# Designing a nanobody against a sigma-70 region 2 domain-containing protein

The target is a bacterial RNA polymerase sigma-70 region 2 domain-containing protein.

Target sequence: MKIPLNMGASSNTSGRAAQNKALERDLAAVKKGDWTAKNNLAKSFANLLRSLAEKRSQDPTTINTLVEAGKEGLYTAAAKFKLDQGAERFHVFALDFVEKAMDNKGKGGFFAWLFRR

Starting nanobody, numbered sequentially along its chain: QLQLQESGPGLVKPSETLSLTCTVSGGSVSNKYYVWGWIRQPPGKGLEWIGHIIALRYTFYNPSLENRVTISVDTSKNQFSLKLSSVTAADTAVYYCARSEHPDSAWDPDLFDYRGQGTLVTVSS

Co-folded model of the target and the binder:
């Protein structure tokens, strides 16, 4: 379901509140290891994860590998995030974990190549 | 309470740079928990995403425009800006600045939660 863009200066408060509540529920469930909540969380950030991976590589296989690393970073962030700070703050908190996970995966691939000899 | 207002020239010559500013009032452009972005609507067409900045750190641009677009933030003036270089008639559109609190929805121009009234920019000789 699309959340409609507000016209002018007004806001779509009901649609935004529903998105935040859904994110809050998924964040809480990820802390408990819920598989469906992990999948929902990854879908909610799919464009962000892909766009961050594309900044690092143009190779489709490498992009997919980085996206999967980013999902693990996202799950780690969800496990550590304090929900009482508000679900709307999660993406800023999660970005450091996603970036670290993608950076580590990239380094691992390069170093693995170097040390296979 | 939050207001977003586009400003800039309504007429731009081909090959020149389109430059727009969004002034934010009733809120702060420095709030890193919001996504600040630009969208446009060419005549008779749907909304098109131009680009956005997430957490005041990460800029993303529509790939079809990537080499021509720059988005910047001026926290001292509570503004963010769009520059689109080397314009053609195809860049004629109503331009909107916008805000979202959900980074993934910022790639879909219909899902920004606030936008300005829009400003028509015509590219013509």
């Amino acid at each position: 379901m699309k959340i409609p863009l507000n016209m002018g200066a007004s806001s779509n408060t009901s649609g935004r509140a529903a998105q935040n509540k859904a994110l809050e529920r998924d964040l809480a469930a990820v802390k408990k290891g819920d598989w469906t909540a992990k999948n929902n969380l990854a879908k909610s950030f799919a464009n962000l994860l892909r766009s961050l991976a594309e900044k690092r590589s143009q190779d489709p296989t490498t992009i997919n590998t980085l996206v999967e690393a980013g999902k693990e970073g996202l799950y780690t962030a969800a496990a550590k995030f304090k929900l009482d700070q508000g679900a709307e703050r999660f993406h800023v908190f999660a970005l450091d974990f996603v970036e670290k996970a993608m950076d580590n995966k990239g380094k691992g691939g390069f170093f693995a190549w170097l040390f296979r000899r | 309470q939050l207001q977003l207002q586009e400003s800039g020239p309504g007429l731009v010559k081909p090959s020149e740079t389109l430059s727009l500013t969004c002034t934010v009032s009733g809120g702060s452009v420095s709030n890193k928990y919001y996504v600040w972005g630009w969208i446009r609507q060419p005549p008779g067409k749907g909304l098109e995403w131009i680009g956005h900045i997430i957490a005041l750190r990460y800029t993303f641009y529509n790939p079809s425009l990537e080499n021509r677009v720059t988005i910047s933030v001026d926290t001292s003036k509570n503004q963010f800006s769009l520059k689109l270089s080397s314009v053609t008639a195809a860049d004629t559109a109503v331009y909107y600045c916008a805000r979202s609190e959900h980074p993934d929805s910022a790639w879909d121009p219909d899902l920004f939660d606030y936008r300005g009234q829009g400003t028509l920019v015509t590219v013509s000789s």

All structures here are computer models, and every effect on binding is predicted from them rather than measured.

## CDR1, CDR2 and the far end of CDR3

Is the Lys32Arg+Pro109Leu+Leu111Ile candidate worth synthesizing for tighter binding? No, it is predicted to bind far worse than the starting design. Originally, Lys32 in CDR1 rests on target Val92, Leu111 in CDR3 lies against target Lys2, and Pro109 has no lasting contact. The mutant cannot be placed reliably on the target, so its contacts offer no explanation.

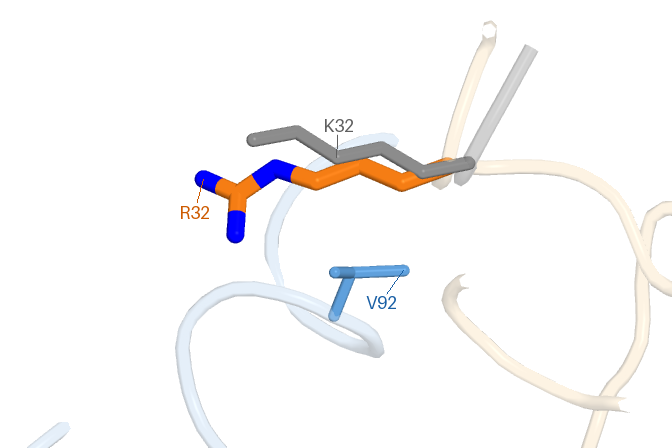
Lys32Arg beside target Val92, with the old side chain in gray, the new one in orange and the target in blue. Only one of the repeated predictions is pictured each time, with dashes for its possible hydrogen bonds; the text goes by what most predictions agree on, which may be fewer bonds.

Would Phe60Tyr+Leu111Trp make a stronger or a weaker binder? Much weaker than the start, the prediction suggests. Phe60 in CDR2 sits against target Leu48, Ser51, Leu52 and Lys55. A hydroxyl might be costly to bury there, but the bulkier residue at binder position 111 could also be responsible, and no dependable model of the complex settles it.

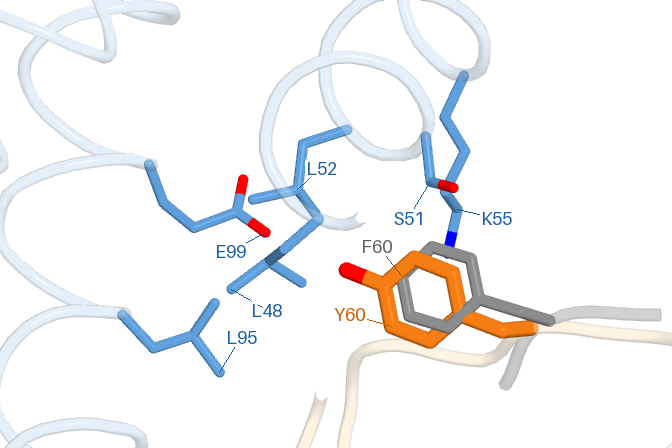
Phe60Tyr among target Leu48, Ser51, Leu52 and Lys55.

## The middle of CDR3

If we introduce Trp107His, should we expect the binder to improve? No, expect a steep decline. Trp107 covers target Asn47, Leu48 and Ser51 and forms a hydrogen bond to that serine. Histidine is smaller and more polar, so it may cover this patch poorly, although where the mutant sits is uncertain.

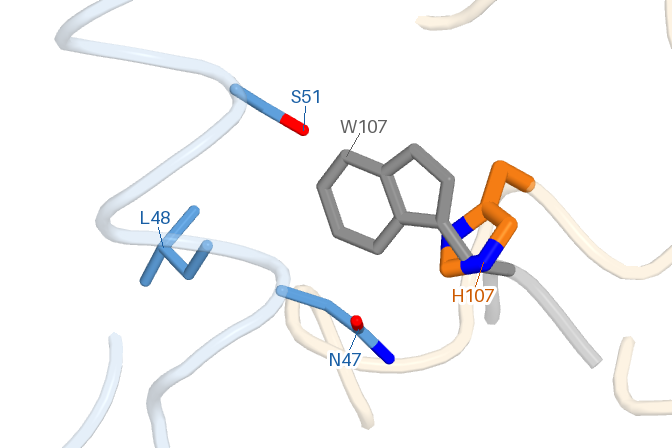
Trp107His next to target Asn47, Leu48 and Ser51.

What happens when the binder carries Asp104Trp? Predicted binding deteriorates, and the starting design stays. Asp104 forms hydrogen bonds to the backbone of target Ala46, Asn47 and Leu48, and to the Asn47 side chain. Tryptophan lies against target Leu23, Ser44 and Phe45 but makes none of those bonds. A small carboxylate that can accept bonds from several backbone NH groups seems worth more here than extra hydrophobic surface.

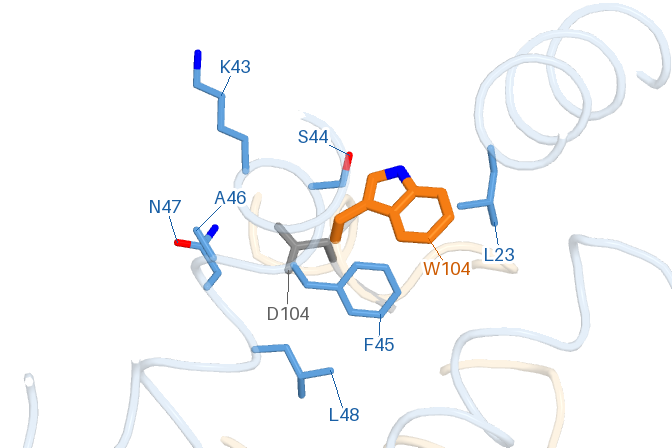
Asp104Trp with target Leu23 and the stretch from Lys43 to Leu48.

Does Ser105Asp+Trp107Phe rate as positive, negative or null for affinity? Strongly positive in the prediction, making this the best design so far. Ser105 has no stable partner, whereas Asp105 forms a salt bridge with target Arg16. Phe107 still covers target Asn47, Leu48 and Ser51, so tryptophan's lost hydrogen bond appears dispensable.

Elsewhere, the backbone of binder Leu111 gains a hydrogen bond to target Arg16, and binder Arg99 no longer sits close to that like charge. Better charge pairing is a plausible reason for the gain, but the two mutations are not separated here.

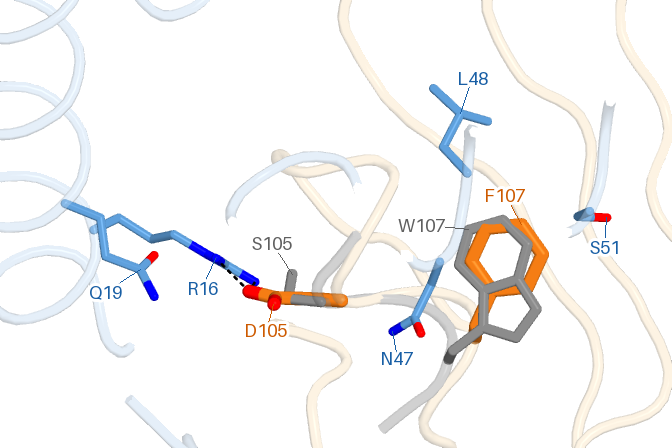
Ser105Asp+Trp107Phe with target Arg16, Gln19, Asn47, Leu48 and Ser51.

## CDR2 and the target's leucines

Is adding Ile54Leu worthwhile if the goal is tighter binding? Yes, predicted binding improves, and the mutation is carried forward. Ile54 reaches only target Leu95, while Leu54 touches both Leu95 and Leu48. Moving the side chain's branch one carbon outward apparently lets it span the two leucines. That seems to outweigh a few losses, including the hydrogen bond from binder Tyr58 to target Asp96.

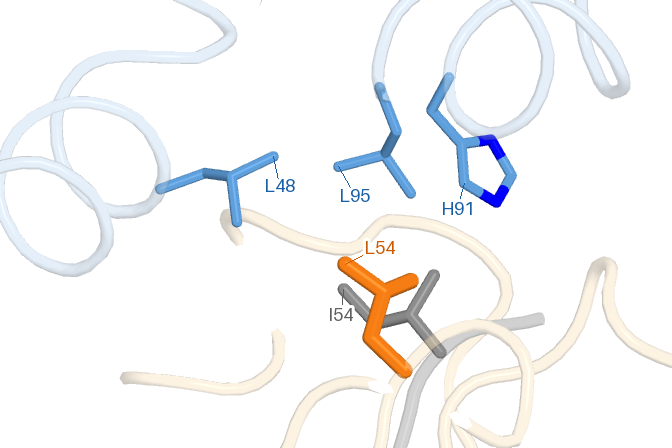
Ile54Leu near target Leu48, His91 and Leu95.

## CDR3 and its neighboring loops

Would Tyr33His+Phe107Asp+Asp113Glu be stronger or weaker than the best design so far? Far weaker, by prediction. Tyr33 lies on target Arg89 and Val92, Phe107 covers the patch around target Leu48, and Asp113 only grazes target Arg16. Replacing a ring with a charge beside a leucine looks costly, but with three mutations and no trustworthy bound structure, the cause remains open.

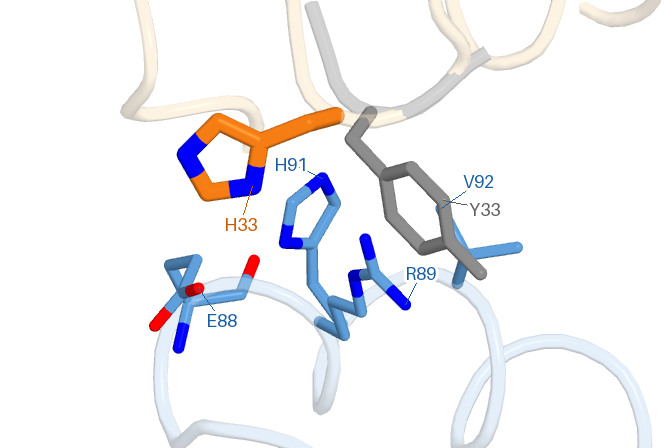
Tyr33His, overlaid on the earlier design's pose, with target Glu88, Arg89, His91 and Val92.

Should we expect an improvement from Glu101Ser+Phe112Tyr+Tyr114Asp? Yes, better binding is expected, and all three mutations are kept. Glu101 rests against target Arg16, while Ser101 merely brushes Arg16 and His91. Binder positions 112 and 114, which lack stable contacts just before this change, now lightly touch target Ala9, with Asp114 also skimming Asn6.

Such faint contacts explain little. The benefit may be indirect, since two backbone hydrogen bonds return: binder Asp104 to target Asn47, and binder Leu111 to target Arg16.

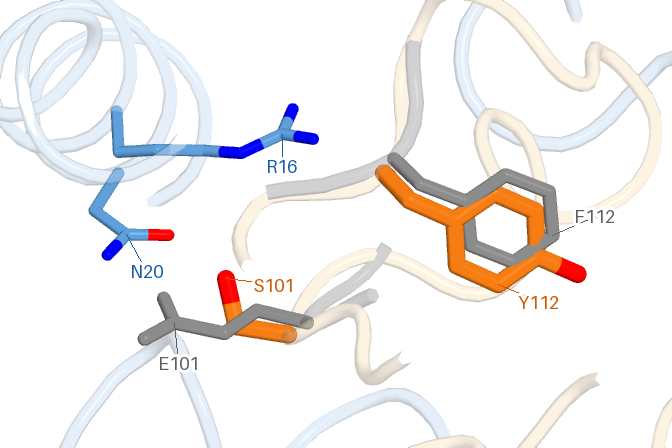
Glu101Ser+Phe112Tyr with target Arg16 and Asn20.

How does binding respond to Phe60Glu+Asp104Tyr+Asp105Asn? It is predicted to fall sharply. These mutations remove the ring on target Leu48 and Leu52, the carboxylate bonded to the target's backbone, and the charge paired with target Arg16. Any of these losses could matter, and the modelling finds no convincing arrangement for the mutant.

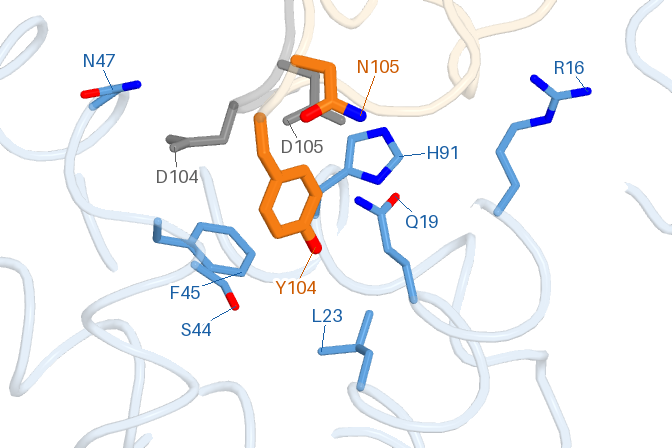
Asp104Tyr+Asp105Asn with target residues including Arg16, Ser44, Phe45 and Asn47.

Is Leu54Ile+Asp114Tyr positive, negative or null for predicted affinity? Negative, most likely, so neither reversal is kept. Ile54 holds target Leu95 but gives up Leu48, while Tyr114 settles against target Ala9 and Ser11 where aspartate made only glancing contacts. This agrees with the earlier advantage of binder Leu54, though position 114 may contribute too.

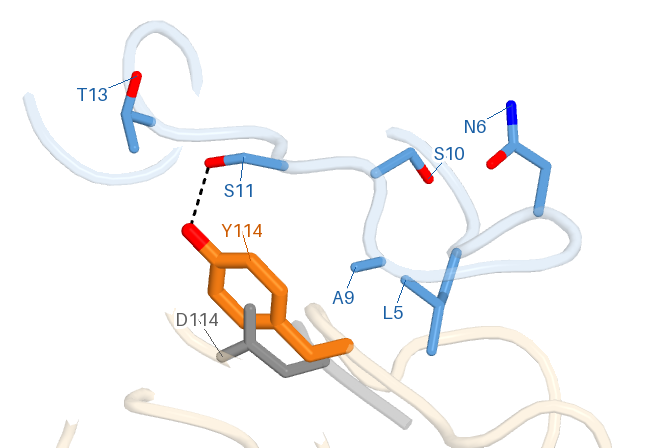
Asp114Tyr near target Asn6, Ala9, Ser10 and Ser11.

Is Asp104Tyr alone worth making for a tighter binder? No, its computed binding is far worse. Tyrosine meets target Leu23, Phe45, Leu48 and His91, but aspartate's hydrogen bonds disappear. The binder also shifts, and its Pro103 leaves target Phe45. As with tryptophan at this position, aromatic contact apparently cannot replace the polar network.

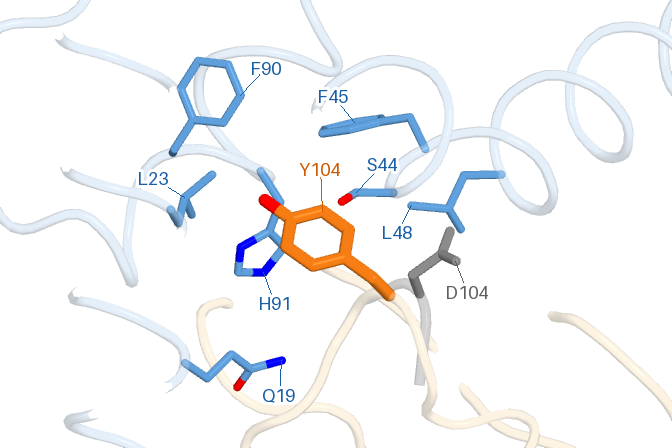
Asp104Tyr among target Leu23, Phe45, Leu48 and His91.

## Around target Arg16 and the Glu88 to Glu99 surface

Would Tyr33Ser+Tyr58Thr+Ser100Asp strengthen or weaken the binder? It is predicted to weaken it greatly. Tyr33 lies against target Arg89 and Val92, and Tyr58 against target Leu95 and Glu99, but their small replacements hardly reach these residues. Asp100 turns a faint contact with target Arg16 into a salt bridge, which seemingly cannot make up for two missing rings.

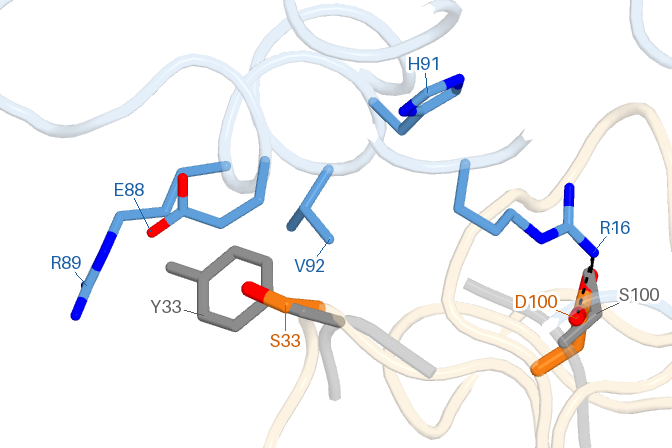
Tyr33Ser+Ser100Asp with target Arg16, Glu88, Arg89, His91 and Val92.

If we introduce Tyr58Arg+His102Asn+Asp114Tyr, should binding improve? No, expect no meaningful change, so the best design so far stands. Arg58 keeps contact with target Leu95 and adds salt bridges to Asp96 and Glu99. Asn102 forms a hydrogen bond to target Gln19, and Tyr114 lies on target Ala9 and Ser10. However, the binder shifts and loses contacts, including that of its Leu54 with target Leu48, so gains and losses may cancel.

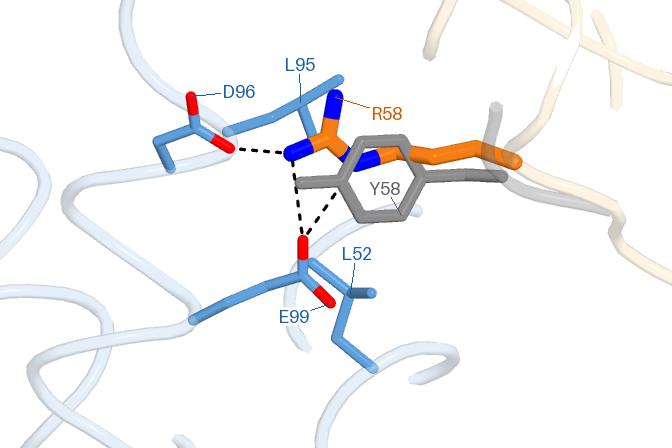
Tyr58Arg beside target Leu52, Leu95, Asp96 and Glu99.

What happens with His102Asn by itself? Predicted binding stays about level, and His102 is retained. Histidine leans on target Gln19, whereas asparagine forms a hydrogen bond to it. The binder again shifts: Lys32 leaves target Val92, Leu54 leaves target Leu48, and Tyr33 loses its backbone hydrogen bond with target His91. The previous candidate shares these losses, which suggests that they follow from Asn102.

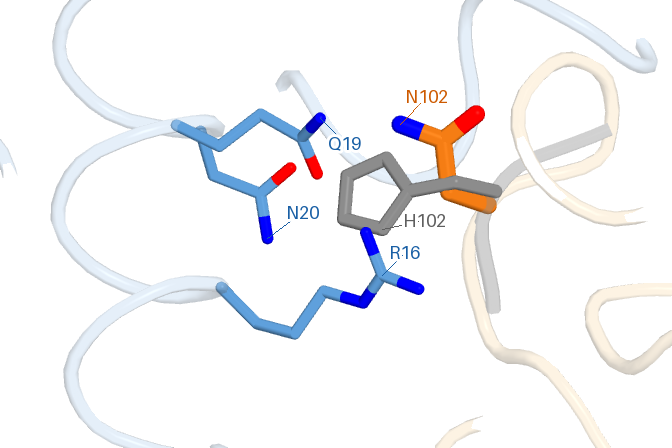
His102Asn near target Arg16, Gln19 and Asn20.

Does Asp105Gly count as positive, negative or null for affinity? Negative, according to the prediction, so Asp105 stays. Glycine loses both the close contact and the salt bridge with target Arg16, and binder Asp104 and Leu111 each lose a backbone hydrogen bond. This single mutation supports a role for the aspartate, although glycine may also loosen the loop.

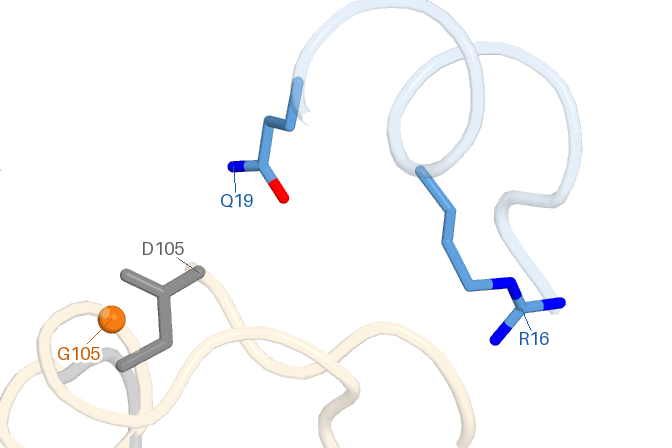
Asp105Gly with target Arg16 and Gln19.

Is the Tyr33Asn candidate worth synthesizing for tighter binding? No, it is expected to bind worse. Asparagine only skims target Glu88 and Arg89, losing tyrosine's contact with Val92 and the backbone hydrogen bond with His91. Binder Leu54 also trades target Leu48 and Leu95 for Val92. The ring may therefore both supply contact and help seat neighboring CDR2.

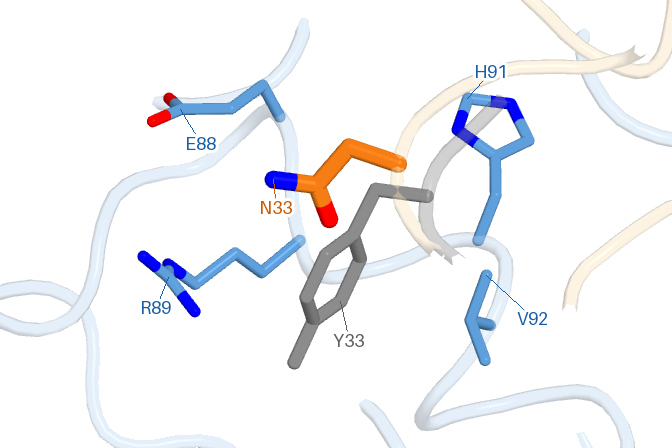
Tyr33Asn beside target Glu88, Arg89, His91 and Val92.

## The whole interface

The best design overall carries Ile54Leu+Glu101Ser+Ser105Asp+Trp107Phe+Phe112Tyr+Tyr114Asp. It is predicted to bind far better than the start, and its interface is modelled with confidence.

Final sequence: QLQLQESGPGLVKPSETLSLTCTVSGGSVSNKYYVWGWIRQPPGKGLEWIGHILALRYTFYNPSLENRVTISVDTSKNQFSLKLSSVTAADTAVYYCARSSHPDDAFDPDLYDDRGQGTLVTVSS

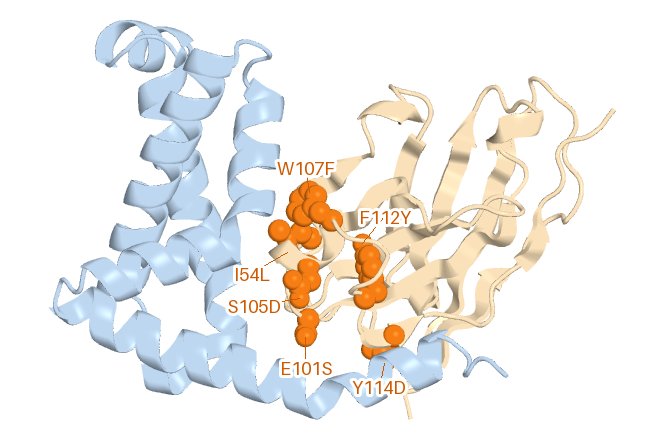
The final complex, with the target in pale blue, the binder in pale orange and side chains that differ from the start as orange spheres.

The predictions favor two neighboring aspartates in CDR3: Asp104 to form hydrogen bonds with the target's backbone from Ala46 to Leu48, and Asp105 to pair with target Arg16. Around target Leu48 they favor hydrophobic cover, with binder Leu54 bridging to target Leu95 and, on less direct evidence, phenylalanines at binder positions 60 and 107. In CDR1, they favor the ring of Tyr33 against target Arg89 and Val92. Binder position 102 accepts histidine or asparagine, while Ser101, Tyr112 and Asp114 are supported only as a group.

On the binder, the predictions argue against large aromatics at 104, glycine at 105, histidine at 107 and small polar side chains at 33. They also caution against judging a candidate by its new salt bridges, which bring no net predicted gain in the candidates that also give up a tyrosine ring on the target's Glu88 to Glu99 surface.